The target is a DUF493 domain-containing protein from Gammaproteobacteria.

Target sequence: MNSKTPPDQTCSQDGFDLIDYPCDFAFKALCRVDKSAAESASEVMRQLVLAHVPESSLIETHVNQSRTGKFESVTLTVHLTAREELEAIYRSVSASPLVVMTL

Starting minibinder sequence: DIKERIEELEEIKNFFIGVEKDDSVKNYLPFVAYKLGEIIKGFPSEFKKEQKKLKKEAIKNPKSIKIFKKIKKFIKKIIKELEKQIEELKKQ

Predicted complex (target, then binder):
Amino acid sequence: MNSKTPPDQTCSQDGFDLIDYPCDFAFKALCRVDKSAAESASEVMRQLVLAHVPESSLIETHVNQSRTGKFESVTLTVHLTAREELEAIYRSVSASPLVVMTL
Amino acid sequence: DIKERIEELEEIKNFFIGVEKDDSVKNYLPFVAYKLGEIIKGFPSEFKKEQKKLKKEAIKNPKSIKIFKKIKKFIKKIIKELEKQIEELKKQ
């Protein structure tokens, strides 16, 4: 039978179902550096992640700064138990005005 | 400001150079293929065609080293397209 049905209007094609949970996921964000800010881009990204997972789930933080210091690439390795955690993290991080790109 | 845009594209390019070298990508091949589709919006249409094919292949074989190598090759193509866009902006 044809399974193309939108019973609740959700598009089931997003990628968050394409990961086997639980897993350790390396979340990557390219951020602008705001020199006037009290917190670094990496600290802002860490706080956005920790809004959705316990501190023990944030395994590793790796930061790489651009030559001019205007940009910062942040990799956060996070233990995820369900798609809801990853989806919430991407939503929060993508909404940040510091973020140029995520993968 | 064109100069600011060029600088931003250079850093996006550097970001993808880092992604291409990151072996942890092999652990999430279907997801990575999916996310690349968001990134290539506005690229020439052959990029979306290749991305859809890679996503389909990755879903079928989510741990394939062959698919991982194909995704790395595709990321290299993205890097080259970014280089082209940077060069076009420099001519303005």

Every structure and every verdict on binding here comes from computation, not measurement.

What happens with glutamine in place of the binder's Asp22, which forms a salt bridge with target Lys28, and valine in place of its Tyr34, which rests against target Asp14 and Gly15?

Prediction: Predicted binding is essentially unchanged, so the starting design stays. Gln22 only grazes target Ala26 and Lys28, while Val34 keeps the tyrosine's partners. Neither the salt bridge nor the ring seems essential.

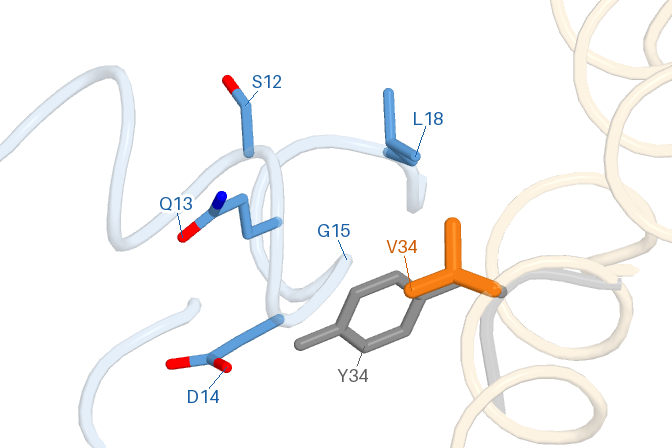
Valine in place of Tyr34, with the old side chain gray, the new one orange, and target residues, including Asp14 and Gly15, blue. Only one of the repeated predictions is pictured each time, with dashes for its possible hydrogen bonds; the discussion ignores those that don't recur across predictions.

The binder's Val25 has no stable contact, while its Phe31 meets target Gly15, Phe16, Ile19, Phe25, Leu86 and Tyr90. What follows from glutamine in place of Val25 and valine in place of Phe31?

Prediction: The predicted effect is positive, and both substitutions are carried forward. Val31 retains target Phe16, Ile19, Phe25 and Tyr90, while Gln25 brushes target Lys28 and Leu103. Binder Leu36 now reaches target Leu103, and binder Lys63 pairs with target Asp20. A smaller residue in this hydrophobic patch may let the binder settle better, though neither substitution is tested alone.

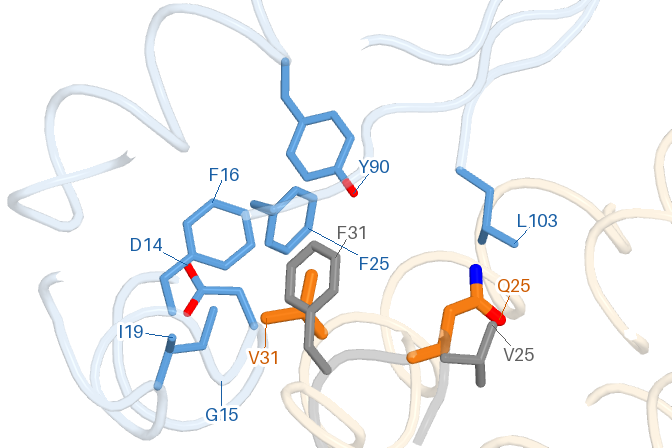
Valine in place of Phe31 and glutamine in place of Val25, with target Phe16, Ile19, Phe25, Tyr90 and Leu103.

Binder Lys35 lies against target Tyr90, Thr102 and Leu103, binder Lys55 grazes target Gln13, and binder Ile59 contacts target Gln13 and Leu18. How does a mutant fare with tyrosine in place of both Lys35 and Ile59, and asparagine in place of Lys55?

Prediction: Predicted binding is reduced relative to the best design so far. Tyr35 meets target Phe16 and Tyr90 but leaves Thr102 and Leu103. Binder Tyr59 keeps the same partners, and Asn55 stays peripheral. Lysine's flexible chain may reach the target's last strand better than a ring does.

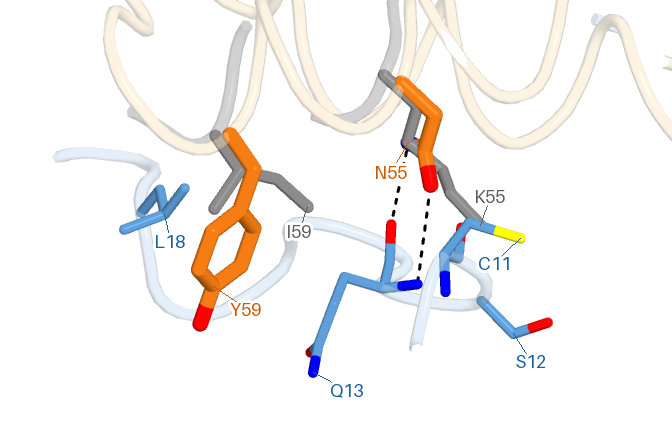
Tyrosine in place of Ile59 and asparagine in place of Lys55, with target Gln13 and Leu18.

What about glycine in place of both binder Glu11 and Pro30, with leucine in place of binder Phe16? Glu11 contacts target Leu30, Ser66 and Phe71, the proline meets target Gly15 and Leu18, and the phenylalanine covers target Met101.

Prediction: This mutant has a negative predicted effect. All three new residues make only glancing contact, and binder Val31 loses target Phe25. Lost packing is a likely cause, and glycine may also loosen both helices.

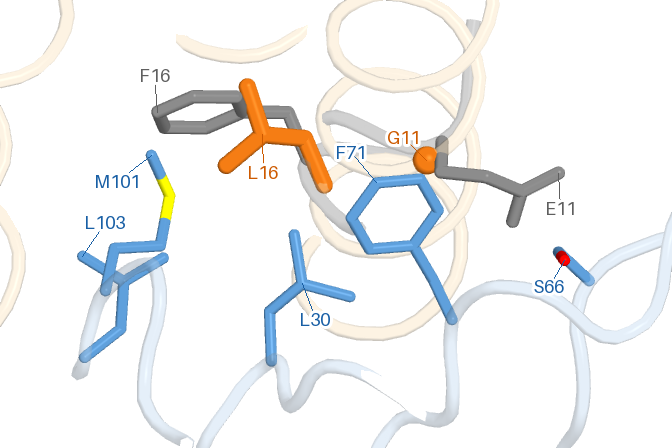
Glycine in place of Glu11 and leucine in place of binder Phe16, with target Leu30, Phe71 and Met101.

Binder Phe15 spans target Lys28 to Leu30 and Met101 to Leu103. Binder Tyr28 contacts target Ile19 and Phe25 and hydrogen-bonds to the target's Ala26 backbone, while Ile59 meets target Gln13 and Leu18. What comes of leucine in place of Phe15, isoleucine in place of Tyr28 and valine in place of Ile59?

Prediction: Predicted binding is about the same, and the mutant is set aside. Leu15 keeps only target Met101, Ile28 only target Phe25, and Val59 only target Leu18. New contacts may compensate: binder Glu4 reaches target Lys70 and Phe71, and binder Glu7 hydrogen-bonds to target Ser66.

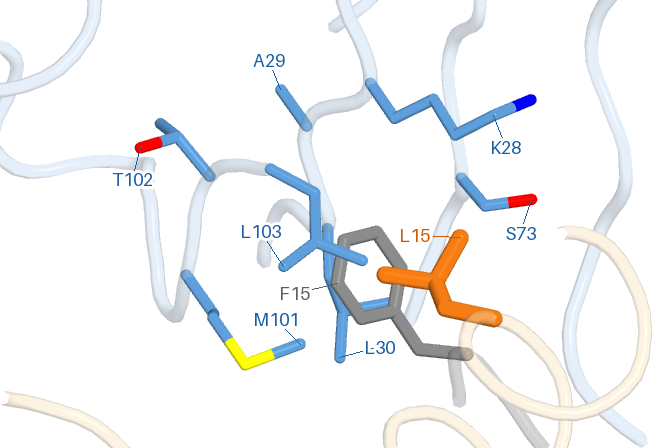
Leucine in place of Phe15, with target Lys28, Leu30, Met101 and Leu103.

Suppose the binder has glycine in place of Ser24, histidine in place of Tyr34 and methionine in place of Leu36. The serine skims target Ala26, the tyrosine contacts target Gln13 and Asp14, and the leucine meets target Leu103. What results?

Prediction: The predicted effect is negative. Gly24 has no lasting contact, His34 keeps target Asp14, and Met36 hardly reaches target Leu103, which binder Lys35 also loses. Looser packing around that target leucine may be responsible.

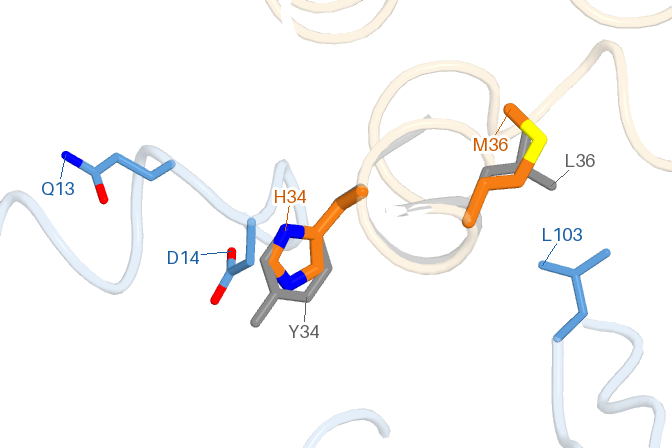
Histidine in place of Tyr34 and methionine in place of Leu36, with target Gln13, Asp14 and Leu103.

Binder Glu7 hydrogen-bonds to target Thr68 and pairs with target Lys70, Glu11 contacts target Leu30, Ser66 and Phe71, and Lys63 pairs with target Asp20. What is the effect of phenylalanine in place of Glu7, isoleucine in place of Glu11 and glutamine in place of Lys63?

Prediction: The mutant shows reduced predicted binding. Binder Phe7 and Ile11 still lie against the target, but the hydrogen bond and both salt bridges vanish, as does the bridge from binder Glu8 to target Arg32. Hydrophobic contact apparently fails to replace these polar interactions.

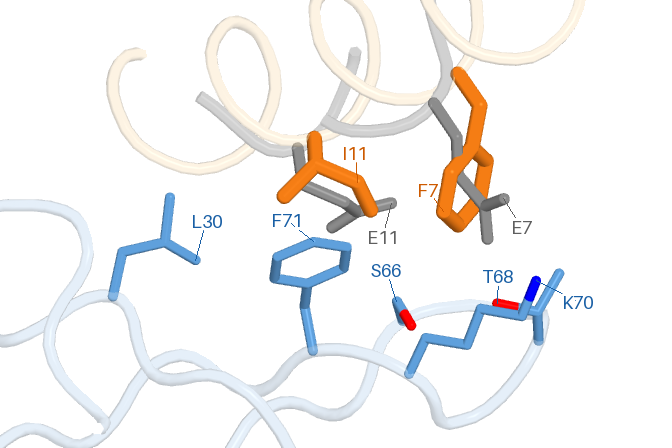
Isoleucine in place of Glu11 and phenylalanine in place of Glu7, with target Leu30, Thr68, Lys70 and Phe71.

How does the binder respond to arginine in place of Glu11, proline in place of Tyr28 and glutamate in place of Tyr34? Their target partners are Leu30, Ser66 and Phe71 for the first, Ile19, Phe25 and Ala26 for the second, and Gln13 and Asp14 for the third.

Prediction: Predicted binding is greatly reduced. No reliable bound arrangement emerges, so contacts cannot explain the result. Proline might distort the binder's loop, or arginine might be too bulky for its site.

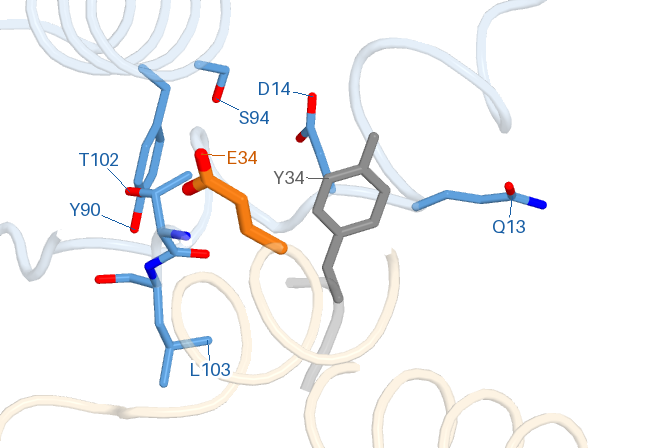
Glutamate in place of Tyr34, overlaid on the earlier design's pose, with target Gln13, Asp14 and Tyr90.

Binder Glu11 sits against target Leu30, Ser66 and Phe71, while binder Ser24 and Lys55 just brush target Ala26 and Gln13, respectively. What happens with alanine in place of Glu11, arginine in place of Ser24 and histidine in place of Lys55?

Prediction: Predicted binding is improved, making this the best design so far. Ala11 keeps target Leu30 and Phe71. Arg24 forms a salt bridge with target Glu60 and a hydrogen bond to target Thr77, despite the like charge of target Lys28 nearby. His55 hydrogen-bonds to the backbone of target Asp14. The new polar links may help, as may removing a charge beside hydrophobic residues.

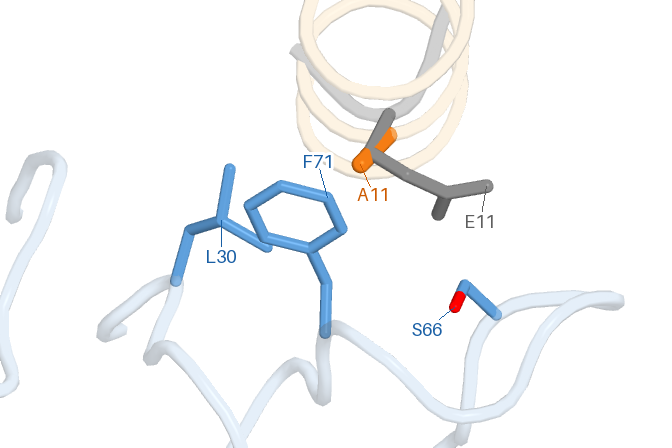
Alanine in place of Glu11, with target Leu30, Ser66 and Phe71.

What follows from aspartate in place of binder Glu8, which pairs with target Arg32 and touches target Phe71, and serine in place of binder Phe15, which covers target Lys28, Ala29, Leu30, Met101 and Leu103?

Prediction: Together they have a negative predicted effect. Asp8 preserves both partners, but Ser15 scarcely reaches the target's sheet, and binder Arg24 loses its salt bridge. The missing hydrophobic bulk at binder position 15 is the likelier cause.

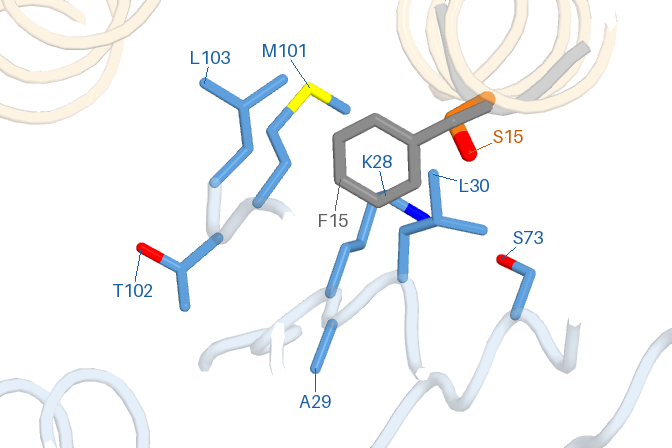
Serine in place of Phe15, with target Lys28, Leu30, Met101 and Leu103.

Binder Tyr28 engages target Ile19, Phe25 and Ala26, Pro30 rests on target Gly15, and His55 hydrogen-bonds to target Asp14. What about histidine in place of Tyr28, lysine in place of Pro30 and serine in place of His55?

Prediction: Here predicted binding is reduced. His28 keeps only target Phe25, and Ser55 makes no lasting contact. Lys30 hydrogen-bonds to the backbone of target Leu18, but that seems insufficient to offset the lost packing and hydrogen bonds.

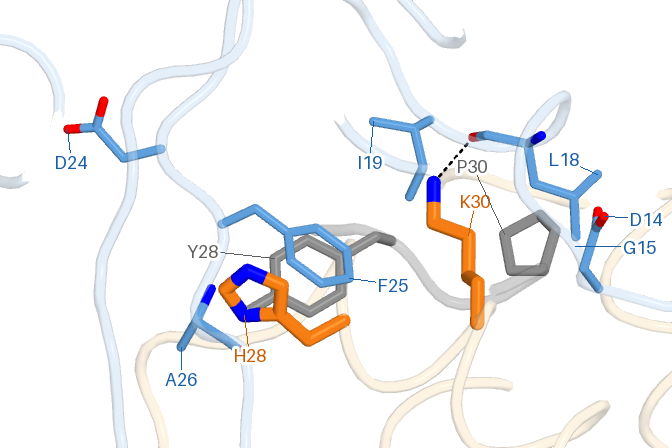
Histidine in place of Tyr28 and lysine in place of Pro30, with target Leu18, Ile19, Phe25 and Ala26.

How does a mutant fare with alanine in place of binder Pro30, which touches target Gly15, and leucine in place of binder Ile59, which touches target Asp14 and Leu18?

Prediction: The predicted effect is roughly neutral, and neither is kept. Both new residues make only light contact, and binder His55 loses target Asp14. Fresh contacts, including binder Val31 with target Gly15, may balance the losses.

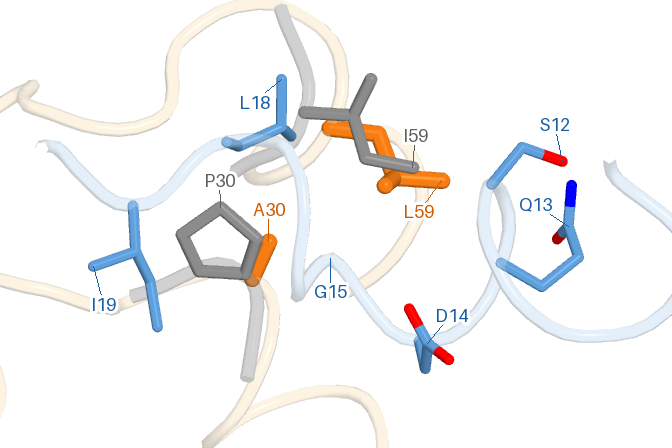
Leucine in place of Ile59 and alanine in place of Pro30, with target Asp14, Gly15 and Leu18.

Binder Val19 meets target Leu103, Tyr34 meets target Asp14 and Phe16, and Ile59 meets target Asp14 and Leu18. What comes of alanine in place of Val19, glycine in place of Tyr34 and leucine in place of Ile59?

Prediction: Predicted binding holds about level, so the best design so far stands. Binder Gly34 has no stable partner, and Ala19 and Leu59 merely skim the target. The lost contacts probably contribute little.

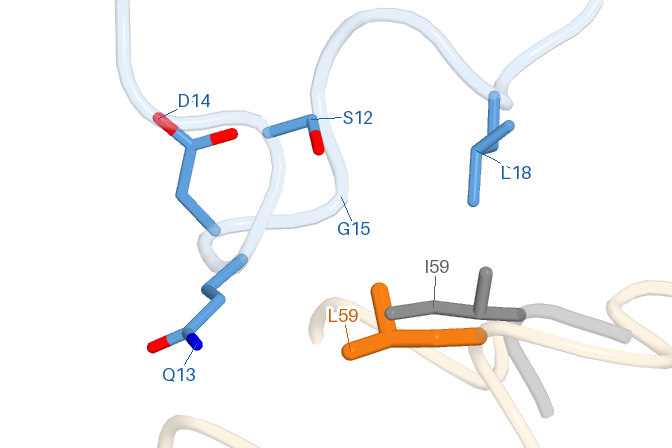
Leucine in place of Ile59, with target Gln13, Asp14 and Leu18.

Binder Arg24 links to target Glu60 and Thr77, binder Lys26 has no regular partner, and Val31 contacts target Phe16, Ile19, Phe25 and Tyr90. What results from lysine in place of Arg24, methionine in place of Lys26 and phenylalanine in place of Val31?

Prediction: The predicted effect is strongly negative. Lys24 keeps target Glu60 but loses target Thr77, binder Met26 stays unengaged, and Phe31 misses target Ile19. Binder Lys35 and Leu36 also lose contacts. The larger ring may shift their helix, though the accompanying substitutions could share the blame.

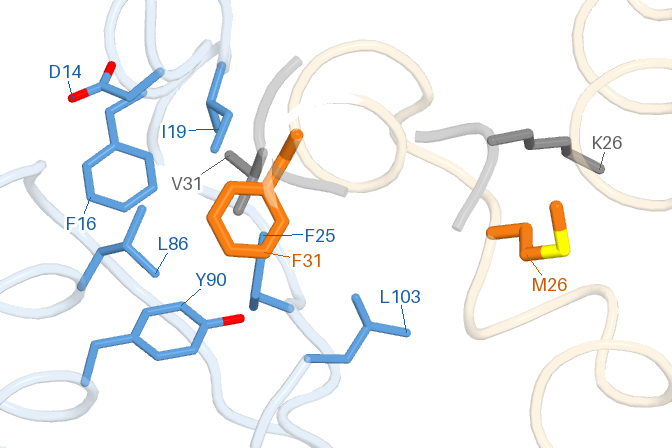
Phenylalanine in place of Val31 and methionine in place of Lys26, with target Phe16, Ile19, Phe25 and Tyr90.

What happens with tyrosine in place of binder Gln25, which grazes target Ala26 and Lys28, and asparagine in place of binder Ile59, which leans on target Asp14 and Leu18?

Prediction: There is little change in predicted binding, and neither is adopted. Binder Tyr25 finds no lasting partner, while Asn59 keeps target Leu18 and hydrogen-bonds to the backbone of target Gln13. This edge appears to accept a polar residue that maintains contact.

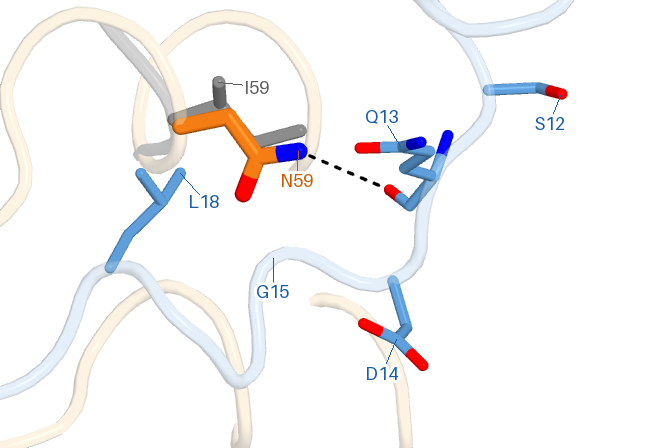
Asparagine in place of Ile59, with target Gln13, Asp14 and Leu18.

Binder Ile12 contacts target Leu30 and Met101, Pro30 contacts target Gly15, and Tyr34 contacts target Asp14 and Phe16. What is the effect of methionine in place of Ile12, alanine in place of Pro30 and asparagine in place of Tyr34?

Prediction: With predicted binding about unchanged, nothing is carried forward. Met12 preserves both hydrophobic contacts, Ala30 touches only lightly, and Asn34 keeps target Asp14. Methionine seems able to do the isoleucine's job.

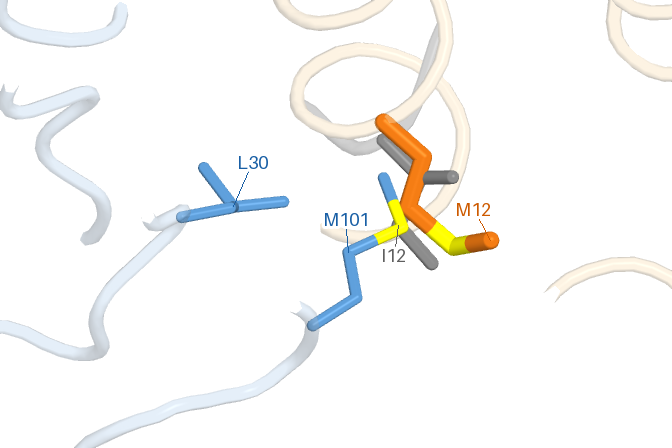
Methionine in place of Ile12, with target Leu30 and Met101.

Binder Glu7 touches target Thr68 and pairs with target Lys70, while binder Gly18 brushes target Lys28 and binder Asp22 pairs with it. What about methionine in place of Glu7, proline in place of Gly18 and asparagine in place of Asp22?

Prediction: The combined predicted effect is negative. Met7 keeps its neighbours without the salt bridge, binder Pro18 and Asn22 lack stable contacts, and Arg24 loses target Glu60 and Thr77. Lost charge pairing and a proline within the first helix are both plausible causes.

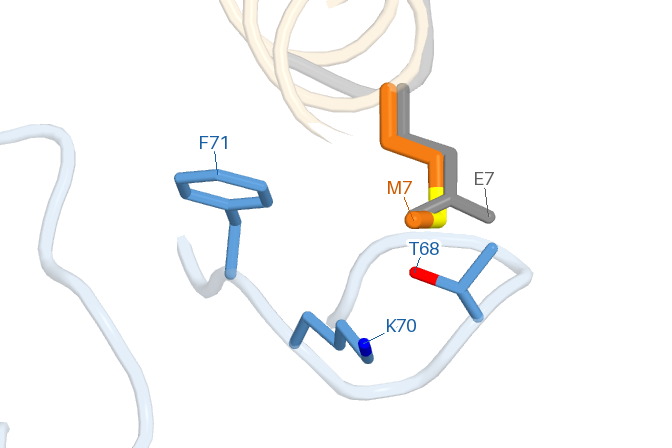
Methionine in place of Glu7, with target Thr68, Lys70 and Phe71.

How does the binder respond to glutamate in place of Asp22, the salt-bridge partner of target Lys28, and serine in place of Ile59, which contacts target Asp14 and Leu18?

Prediction: Predicted binding is reduced. Glu22 retains the bridge, while Ser59 only grazes target Ser12 and Leu18. Leucine at binder position 59 also makes faint contact without a penalty, so the contacts do not clearly explain this result.

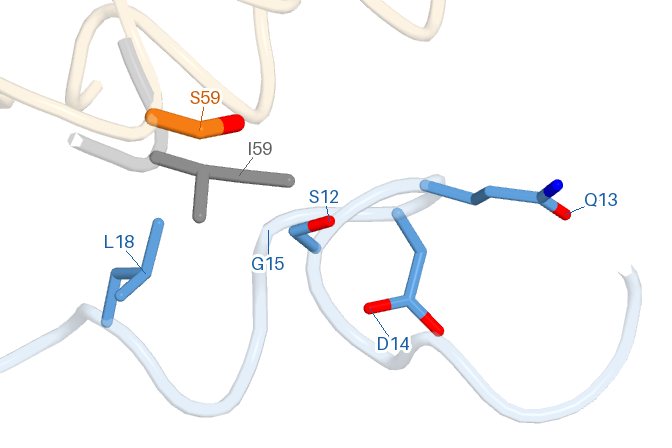
Serine in place of Ile59, with target Ser12, Asp14 and Leu18.

Binder Glu8 pairs with target Arg32 and touches target Phe71, and binder Tyr34 meets target Asp14 and Phe16. What follows from leucine in place of Glu8 and aspartate in place of Tyr34?

Prediction: The predicted effect is about neutral, and the mutant is not kept. Leu8 retains target Phe71, Asp34 retains target Asp14, and binder Ile39 gains target Leu103. The bridge to target Arg32 appears dispensable here.

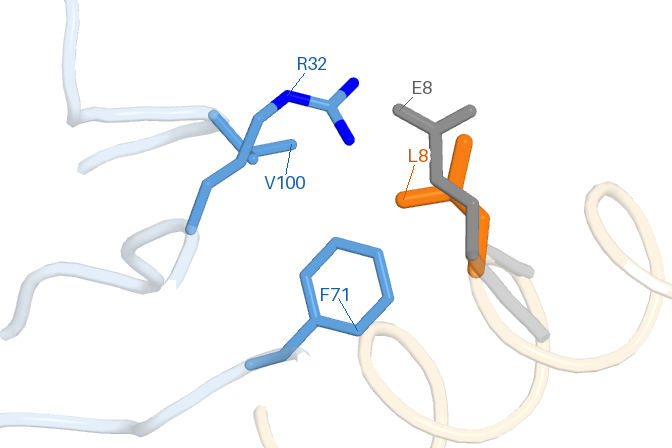
Leucine in place of Glu8, with target Arg32, Phe71 and Val100.

The best design overall has alanine in place of Glu11, arginine in place of Ser24, glutamine in place of Val25, valine in place of Phe31 and histidine in place of Lys55. Its predicted binding is greatly improved over the start, and its interface is modelled with confidence.

Final sequence: DIKERIEELEAIKNFFIGVEKDDRQKNYLPVVAYKLGEIIKGFPSEFKKEQKKLHKEAIKNPKSIKIFKKIKKFIKKIIKELEKQIEELKKQ

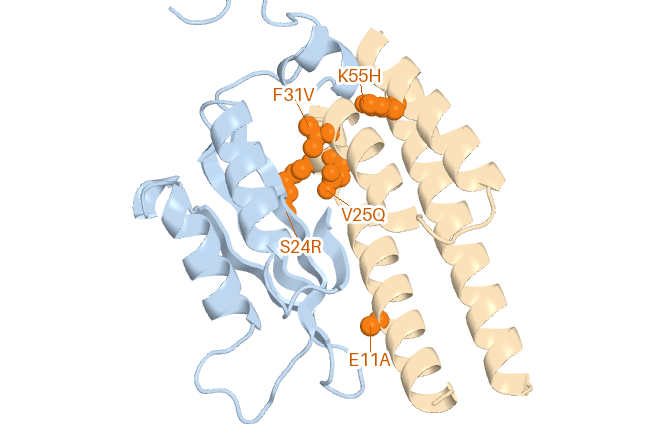
The whole final complex, with the target pale blue, the binder pale orange, and side chains that differ from the start as orange spheres.

The predictions favor a binder that covers two hydrophobic areas, although grouped substitutions make each preference an inference. On the sheet around target Leu30, Met101 and Leu103, they favor a large hydrophobic residue at binder position 15, alanine at 11, and nonpolar side chains at 12, 16 and 36. Around target Phe16, Ile19, Phe25 and Tyr90, they favor compact valine at binder position 31, tyrosine or possibly isoleucine at 28, and lysine at 35.

Around these areas, the predictions favor complementary polar groups: binder Arg24 with target Glu60 and Thr77, and perhaps binder Glu7 with target Lys70 and binder Lys63 with target Asp20. Histidine is favored at binder position 55, though its hydrogen bond can be lost without evident cost. Binder positions 34 and 59 accept several kinds of side chain.

Reduced predicted binding accompanies serine at binder position 15, a ring at 31 or 35, new prolines at 18 or 28, glycines at 11 and 30, and the removal of several salt bridges at once.